The target is a nucleotidyltransferase domain-containing protein from Fusobacteriaceae.

Target sequence: MINLNKLEEAKNRLVKEFSPKKIYIFGSYAWGEPNEDSDLDIMVLTKDCKNKIIEMRRGIKALRGIGFPKDIIVESEMEFKKNSKIENRIESDILERGYLIYENTN

Starting antibody Fv, numbered sequentially along each chain: VH: QVQLVQSGAEVKKPGSSVKVSCKASGYSFTRLTINWVRQAPGQGLEWIGQIKVIDGETNYNAKFQGRVTITVDKSTTTAYMELSSLRSEDTAVYFCAGIPYYLNGNLLYYWGQGTTVTVSS VL: DIQMTQSPSSLSASVGDRVTITCKASQDIDLNLAWYQQKPGKAPKFLIYYADVLYWGVPDRFSGSGSGTDFTLTISSLQPEDFATYFCQQILESPTTFGQGTKLEIK

A model of the two together, with the target as the first chain:
């Protein structure tokens, strides 16, 4: 089970790495019953995301040694907004039931 | 964590059909893509097809098109793969493998234990 | 369809050795490559995705590299439990396809 200290550390590392617009938590930690083996599912929204694979790899590397399983999706805020209007997409699930843990209001 | 448990071994005659089951637990079943992959004795892996559980969308390897049907039963959290018009070269171990639907659907994170299907006359 | 070719087909090595297995795609797949380990009588086990990202719980002695058409899996110090067959997979397009496998045997 991830504790608040580890969640805050993960957030801080991702903020430093990406300077994101927003970070959401989704999946079992947001809308399920998490256990010790549950992944922390993280959506990182940036101004631009030209290669989602490279950005996901950056995110995984930034959390190296954090001590819990995680999946990371990085995408642009524009792409997220577009996809959130489409049924059966993770973006719409995140808007409805996700947990916003960081937002850059500037 | 996620477990995929498959049905038991089967011995079949040429020309018949086989239906292999794959019961999932430890994850929201509707949030999975389920792939089916087979392995003939001493051979590599061959992808058969997949199903996105949430909407039932299937995608099949053209090699098996017309002979394979992949289905799900959401109430029992079970996926099925049915292969018809069996031939001796269909003798293989059949695996199901799962991945969360928001990831690349071709990734095979969680594996069933495999189901041996033997086709002999 | 994209064909995946592994080299070598088999390899003998000792505990503690550094081992490298290669995988070549018939066309550019960018970073869309995964690696699996399979022991006899068992299902494959997921190791690496997107060429170099270790799945949770995979030992640090495993590493991947490459992009485009040429990829490698490296085991930096071979352990007894690493004797298995290794497969690469292109995850770019359907049908997803696998290399023929590399069998790693004890010397």
């Amino acid at each position: 089970m991830i504790n608040l200290n580890k969640l805050e550390e993960a957030k801080n590392r991702l903020v430093k790495e990406f300077s994101p617009k927003k970070i959401y938590i989704f999946g079992s930690y947001a809308w399920g019953e998490p256990n010790e083996d549950s992944d922390l599912d993280i959506m990182v929204l940036t101004k631009d995301c030209k290669n989602k694979i490279i950005e996901m790899r950056r995110g995984i590397k930034a959390l190296r040694g954090i001590g819990f399983p995680k999946d990371i999706i990085v995408e642009s805020e524009m792409e997220f907004k577009k996809n959130s209007k489409i049924e059966n997409r993770i973006e719409s699930d995140i808007l409805e039931r996700g947990y916003l843990i960081y937002e850059n209001t500037n | 964590q996620v477990q995929l448990v498959q049905s038991g071994a089967e011995v079949k005659k040429p020309g018949s059909s086989v239906k292999v089951s794959c019961k999932a637990s430890g994850y929201s079943f509707t949030r999975l893509t389920i792939n089916w992959v087979r392995q003939a004795p001493g051979q590599g892996l061959e992808w058969i097809g997949q199903i996105k559980v949430i909407d039932g969308e299937t995608n099949y390897n053209a090699k098996f098109q017309g002979r394979v049907t992949i289905t799900v039963d959401k109430s029992t959290t079970t996926a099925y793969m049915e292969l018809s018009s069996l031939r001796s070269e269909d003798t293989a171990v059949y695996f199901c493998a799962g991945i969360p639907y928001y990831l690349n659907g071709n990734l095979l994170y969680y594996w069933g234990q495999g189901t041996t299907v033997t086709v002999s006359s | 369809d994209i064909q995946m070719t592994q080299s070598p087909s088999s390899l003998s090595a000792s505990v503690g050795d550094r081992v490298t297995i290669t995988c070549k795609a018939s066309q550019d797949i960018d970073l869309n490559l995964a690696w699996y380990q399979q022991k006899p009588g068992k299902a494959p086990k997921f190791l690496i995705y997107y060429a170099d990202v270790l799945y949770w719980g995979v030992p640090d002695r495993f590493s991947g590299s490459g992009s485009g058409t040429d990829f490698t899996l490296t085991i930096s110090s071979l352990q007894p439990e690493d004797f298995a067959t290794y497969f690469c997979q292109q995850i770019l397009e359907s049908p997803t396809t696998f290399g023929q496998g590399t069998k790693l045997e004890i010397k």

Every structure and every shift in binding described here is a computed prediction, untested by experiment.

## Trial 1: light-chain 53

What does light-chain V53->I do in CDR-L2, where valine rests against the target's R57 and I60?

Predicted binding is essentially unchanged, so the starting design remains the template, the best design so far. Isoleucine touches the same residues, and the light-chain Y50 backbone gains a hydrogen bond to target R57. The extra methyl group seems to add little.

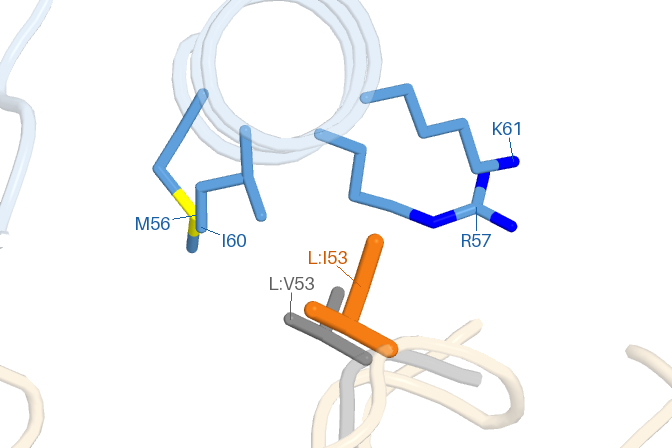
Light-chain V53->I, with the old side chain gray, the new one orange and target M56, R57, I60 and K61 blue. Throughout, dashed lines are the polar contacts of just the one model drawn; only those that persist from model to model count as bonds in the text.

## Trial 2: light-chain 49

How does light-chain Y49->M fare, replacing a framework tyrosine that only grazes target M56, I60 and D71?

It is predicted to leave binding about level, and the template stands. Methionine settles against target M56, perhaps just trading one modest contact for another.

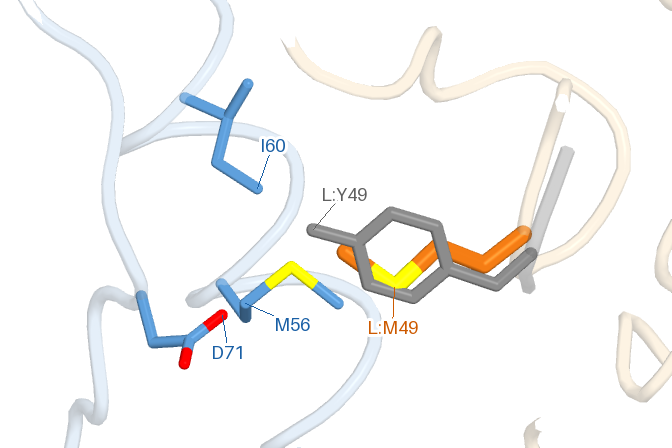
Light-chain Y49->M beside target M56, I60 and D71.

## Trial 3: light-chain 50 and 52

What comes of light-chain Y50->W + D52->E? In CDR-L2, the tyrosine lies against target I53 and M56, and the aspartate forms a salt bridge with target R57.

The pair is predicted to diminish binding and is dropped. Tryptophan keeps the tyrosine's partners, and glutamate both bridges to R57 and leans on it. The contacts do not explain the loss, and either larger side chain could be responsible.

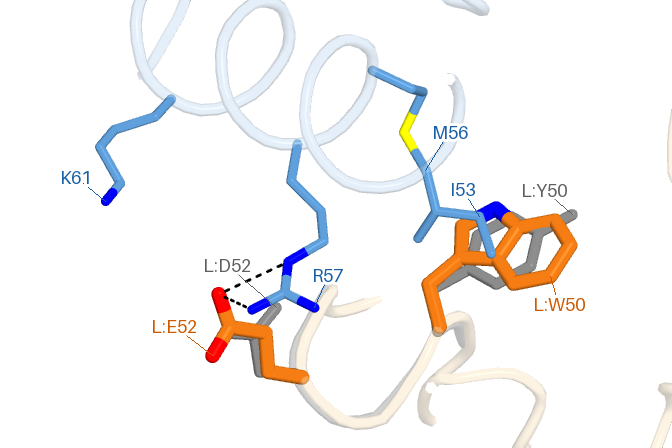
Light-chain Y50->W + D52->E with target I53, M56, R57 and K61.

## Trial 4: heavy-chain 101

What happens with heavy-chain Y101->Q, where the CDR-H3 tyrosine touches target I90 and hydrogen-bonds to D93?

Binding is predicted to hold steady, and the template keeps its tyrosine. Glutamine merely brushes target N88. Elsewhere, light-chain Y49 meets target M56, and heavy-chain R31 no longer sits near the like-charged target R97, which may offset the lost contacts.

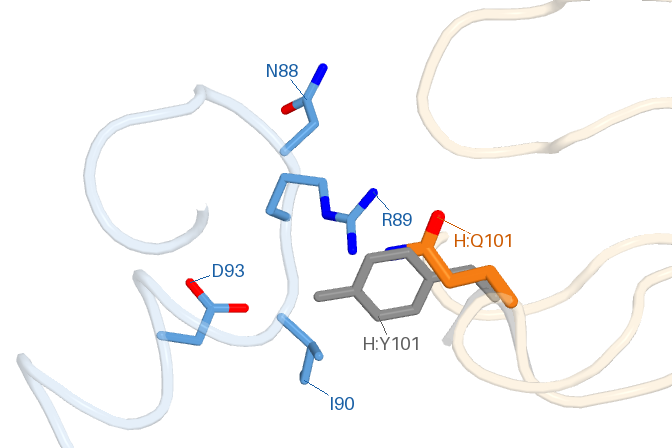
Heavy-chain Y101->Q near target N88, R89, I90 and D93.

## Trial 5: heavy-chain 100

What is the effect of heavy-chain P100->K, at a CDR-H3 proline with no lasting target contact?

This change is predicted to boost binding and enters the template. Lysine forms salt bridges with target D39, D41 and D71. Heavy-chain Y109 also gains a hydrogen bond to D71, while light-chain Y49 and Y50 meet target M56 and R57, respectively. The likely reason is that a long, positive side chain now complements a cluster of negative charges.

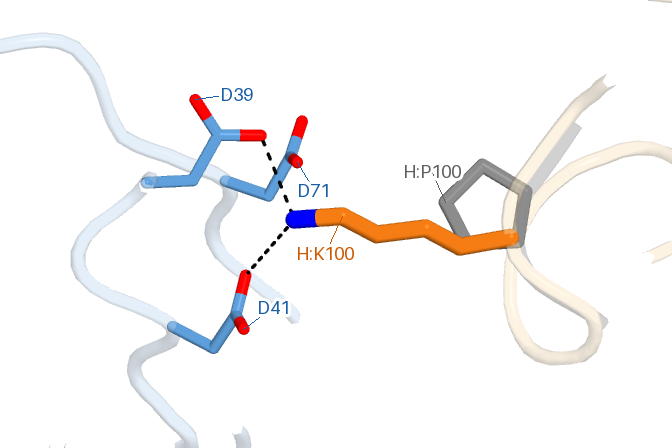
Heavy-chain P100->K with target D39, D41 and D71.

## Trial 6: light-chain 53

How does light-chain V53->I behave on the new template, where valine still touches target R57 and I60?

No real shift in binding is predicted, and valine stays. Isoleucine also reaches target M56, and the light-chain Y50 backbone again hydrogen-bonds to R57. These additions appear too minor to matter.

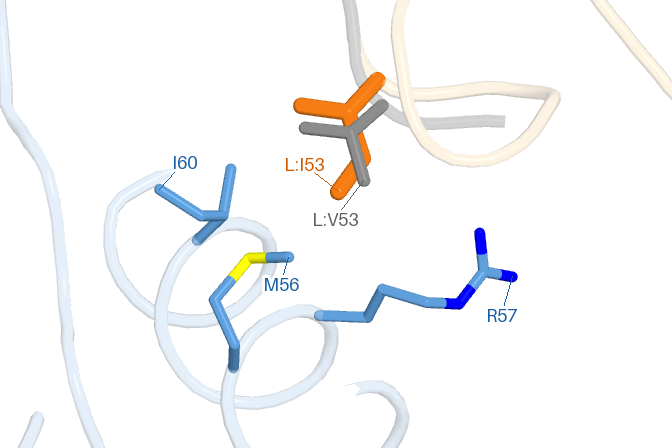
Light-chain V53->I against target M56, R57 and I60.

## Trial 7: heavy-chain 101 and 102

What follows from heavy-chain Y101->I + Y102->K in CDR-H3? Y101 contacts target I90 and D93, while Y102 nestles against target F26, I73 and I90 and hydrogen-bonds to D41.

Together they are predicted to diminish binding sharply, and neither is kept. Isoleucine finds no stable partner. Lysine retains the hydrophobic neighbors and bridges to target D41 and D71, but heavy-chain K100 loses its bridge to D71. The lysines may compete, and the missing aromatic rings may cost more than new charge pairs repay.

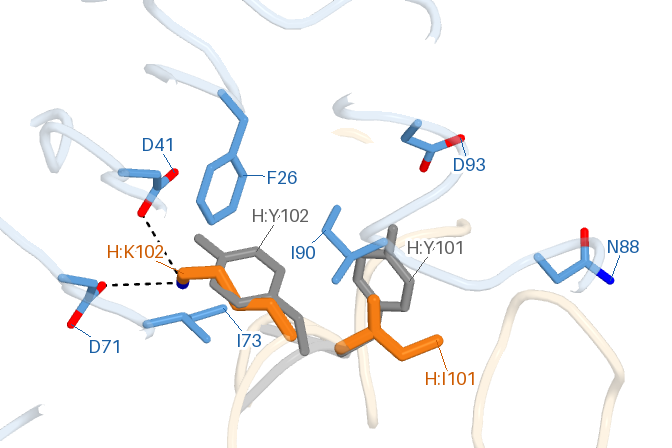
Heavy-chain Y101->I + Y102->K among target F26, D41, D71, I73, N88, I90 and D93.

## Trial 8: light-chain 49 and 52

How does light-chain Y49->F + D52->G turn out, given that Y49 now rests on target M56 and D52 bridges to target R57 and K61?

Binding is predicted to diminish, so the template is retained. Phenylalanine still touches M56, but glycine gives up the salt bridges. Heavy-chain Y109 loses its bond to target D71, and light-chain Y50 exchanges packing on R57 for a backbone hydrogen bond. The missing negative charge is a plausible cause, though neither change is tested alone.

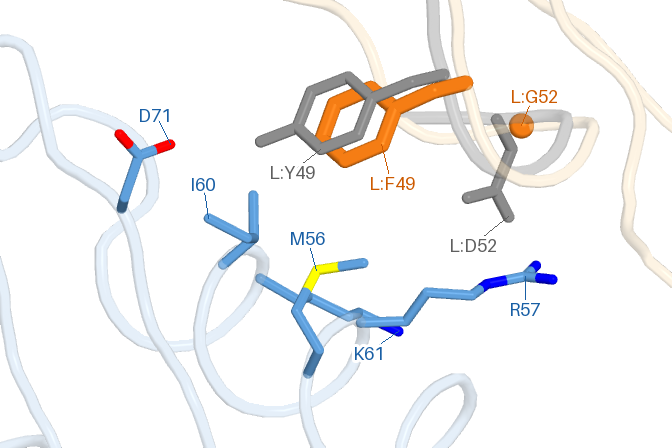
Light-chain Y49->F + D52->G with target M56, R57, I60, K61 and D71.

## Trial 9: heavy-chain 102

What does heavy-chain Y102->K do by itself, replacing the tyrosine that contacts target F26, I73, I90 and D41?

It is predicted to diminish binding and is set aside. Lysine lies against target D71 and forms a salt bridge with it, abandoning the tyrosine's partners. This position seems to suit an aromatic ring better than a charge. The steeper drop in trial 7 suggests that heavy-chain Y101->I added a cost there.

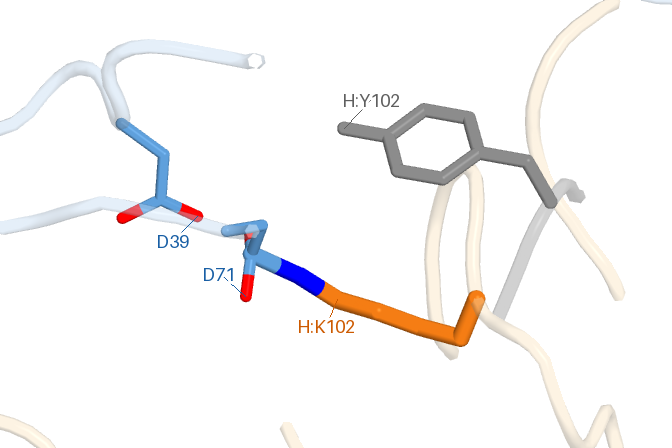
Heavy-chain Y102->K near target D39 and D71, with the old binder laid onto the new pose.

## Trial 10: light-chain 49 and 50

What results from light-chain Y49->R + Y50->I, where Y49 touches target M56 and Y50 spans target I53, M56 and R57?

The combination is predicted to diminish binding greatly and is discarded. Isoleucine keeps the same neighbors, and arginine bridges to target D71. However, heavy-chain K100 and Y109 both lose their bonds to D71, and light-chain D52 loses target K61. Arginine may displace better-placed partners, although the loss of the Y50 ring could also matter.

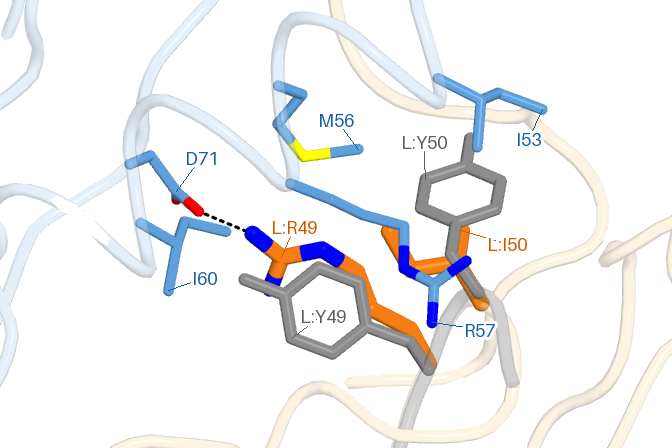
Light-chain Y49->R + Y50->I with target I53, M56, R57, I60 and D71.

## Trial 11: light-chain 30

How does light-chain D30->S play out in CDR-L1, where the aspartate only skims target N51?

The prediction is for much the same binding, leaving the template as it is. Serine makes no steady contact, and the position probably lies too far out to contribute.

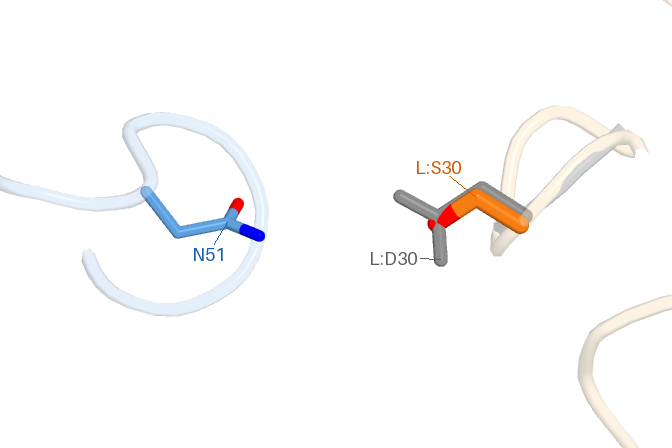
Light-chain D30->S near target N51.

## Trial 12: heavy-chain 109

What about heavy-chain Y109->R, at the CDR-H3 tyrosine that hydrogen-bonds to target D71?

Arginine is predicted to boost binding and joins the template. It forms salt bridges with target D39 and D71, while heavy-chain K100 keeps its own. Light-chain Y50 slips off target R57 and light-chain D52 off K61, but the charge pairing apparently outweighs this. The acidic cluster seems to welcome another positive group when it arrives from a suitable position.

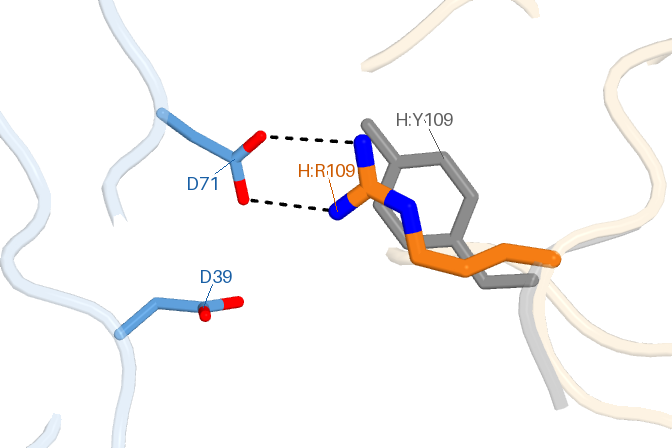
Heavy-chain Y109->R with target D39 and D71.

## Trial 13: heavy-chain 54 and 102

Where does heavy-chain I54->G + Y102->I lead? I54 in CDR-H2 leans on target N88, and Y102 contacts target F26, I73, I90 and D41.

These changes are predicted to diminish binding and are not carried forward. Glycine loses N88, and isoleucine keeps the hydrophobic contacts but cannot hydrogen-bond to D41. Heavy-chain Y101 also loses its bond to target D93, although light-chain Y50 and D52 regain target R57 and K61. The result fits a preference for tyrosine at 102, but the glycine may share the blame.

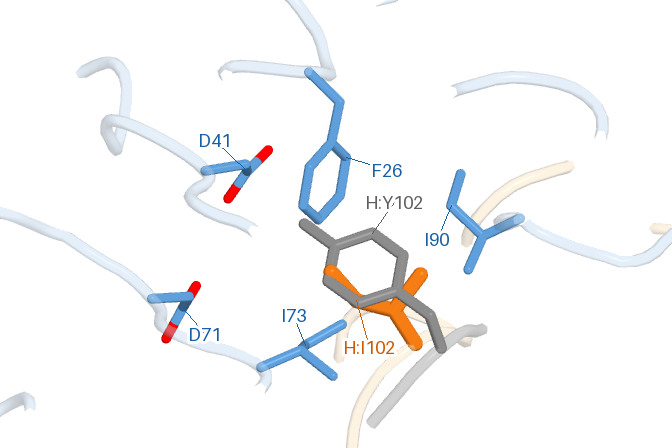
Heavy-chain Y102->I with target F26, D41, D71, I73 and I90.

## Trial 14: heavy-chain 55 and light-chain 30

What do heavy-chain D55->G + light-chain D30->E bring, when D55 in CDR-H2 just grazes target N88 and D30 has no stable contact?

They are predicted to make little difference to binding, and the template is unaltered. Neither new residue engages the target, which suggests that both sites are peripheral.

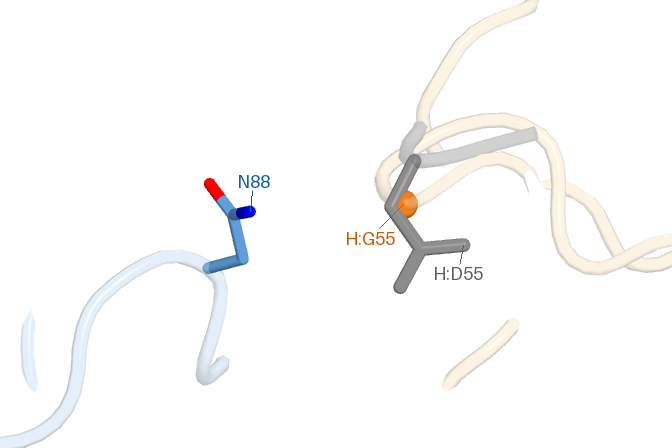
Heavy-chain D55->G near target N88.

## Trial 15: heavy-chain 54

How does heavy-chain I54->V compare with the isoleucine resting on target N88?

Predicted binding is about equal, and isoleucine remains. Valine still touches N88, so a slightly smaller branched side chain seems sufficient.

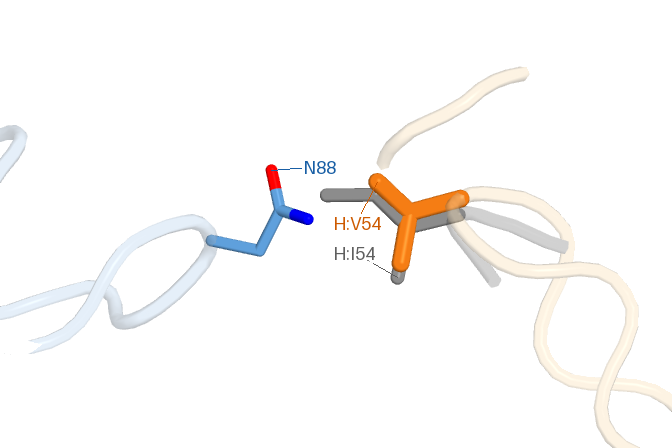
Heavy-chain I54->V beside target N88.

## Trial 16: heavy-chain 104 and light-chain 53

What happens with heavy-chain N104->P + light-chain V53->I, where N104 in CDR-H3 has no lasting contact and V53 touches target R57 and I60?

The pair is predicted to boost binding, and both changes are kept. Proline fits against target K52, I53 and M56, and isoleucine extends to target K61. Heavy-chain L103 now meets target D71, and light-chain Y49 and Y50 meet I60 and R57, while heavy-chain Y101 loses its bond to D93.

Proline may stiffen the loop and supply a nonpolar surface for the target helix. V53->I alone was neutral on earlier templates, but N104->P is never tested separately, so the gain belongs to the pair.

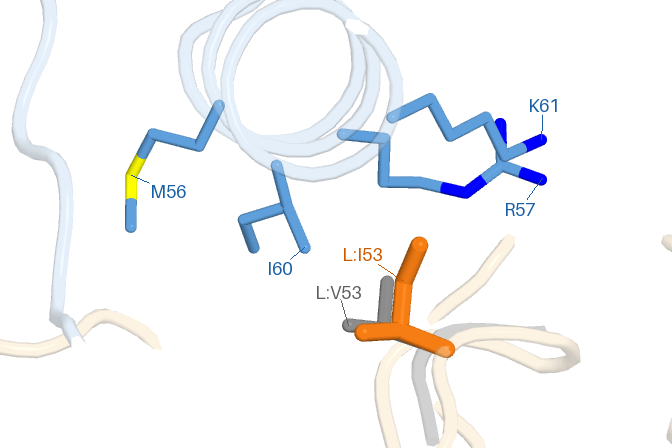
Light-chain V53->I with target M56, R57, I60 and K61.

## The resulting design

The best design overall carries heavy-chain P100->K + N104->P + Y109->R and light-chain V53->I. It is predicted to bind far better than the start, with a confidently modelled interface.

Final sequence: VH: QVQLVQSGAEVKKPGSSVKVSCKASGYSFTRLTINWVRQAPGQGLEWIGQIKVIDGETNYNAKFQGRVTITVDKSTTTAYMELSSLRSEDTAVYFCAGIKYYLPGNLLRYWGQGTTVTVSS VL: DIQMTQSPSSLSASVGDRVTITCKASQDIDLNLAWYQQKPGKAPKFLIYYADILYWGVPDRFSGSGSGTDFTLTISSLQPEDFATYFCQQILESPTTFGQGTKLEIK

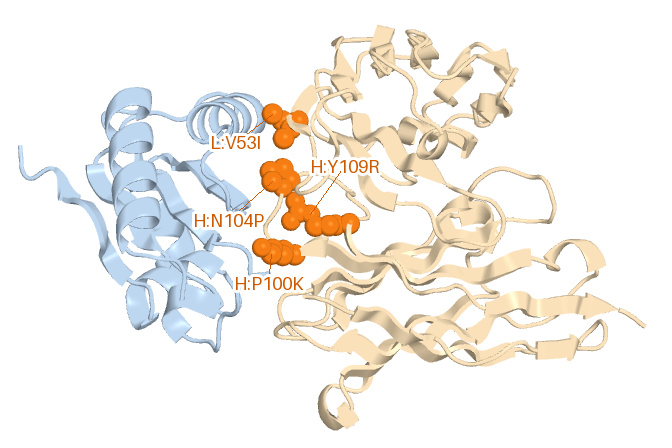
The whole final complex, with the target pale blue, the binder pale orange and side chains that differ from the start as orange spheres.

## What this target wants

The predictions favor long, positive side chains at heavy-chain 100 and 109, facing the target's acidic D39, D41 and D71. Beside them, they favor tyrosine at heavy-chain 102, with its ring against target F26, I73 and I90 and its hydroxyl available to D41.

Along the target helix from K52 to K61, the favored arrangement combines nonpolar packing from heavy-chain P104 and light-chain Y50 and I53 with a negative charge at light-chain 52, facing target R57 and K61. Heavy-chain R31 pairs with target D93, and light-chain L31 and W56 add packing, though none of these is varied. Light-chain 30 and heavy-chain 55 look tolerant, and heavy-chain 54 accepts valine.

The predictions argue against adding positive charge indiscriminately: designs with lysine at heavy-chain 102 or arginine at light-chain 49 fare worse despite bridging to target D71. They also discourage replacing light-chain Y50 or D52, although that evidence comes only from paired changes.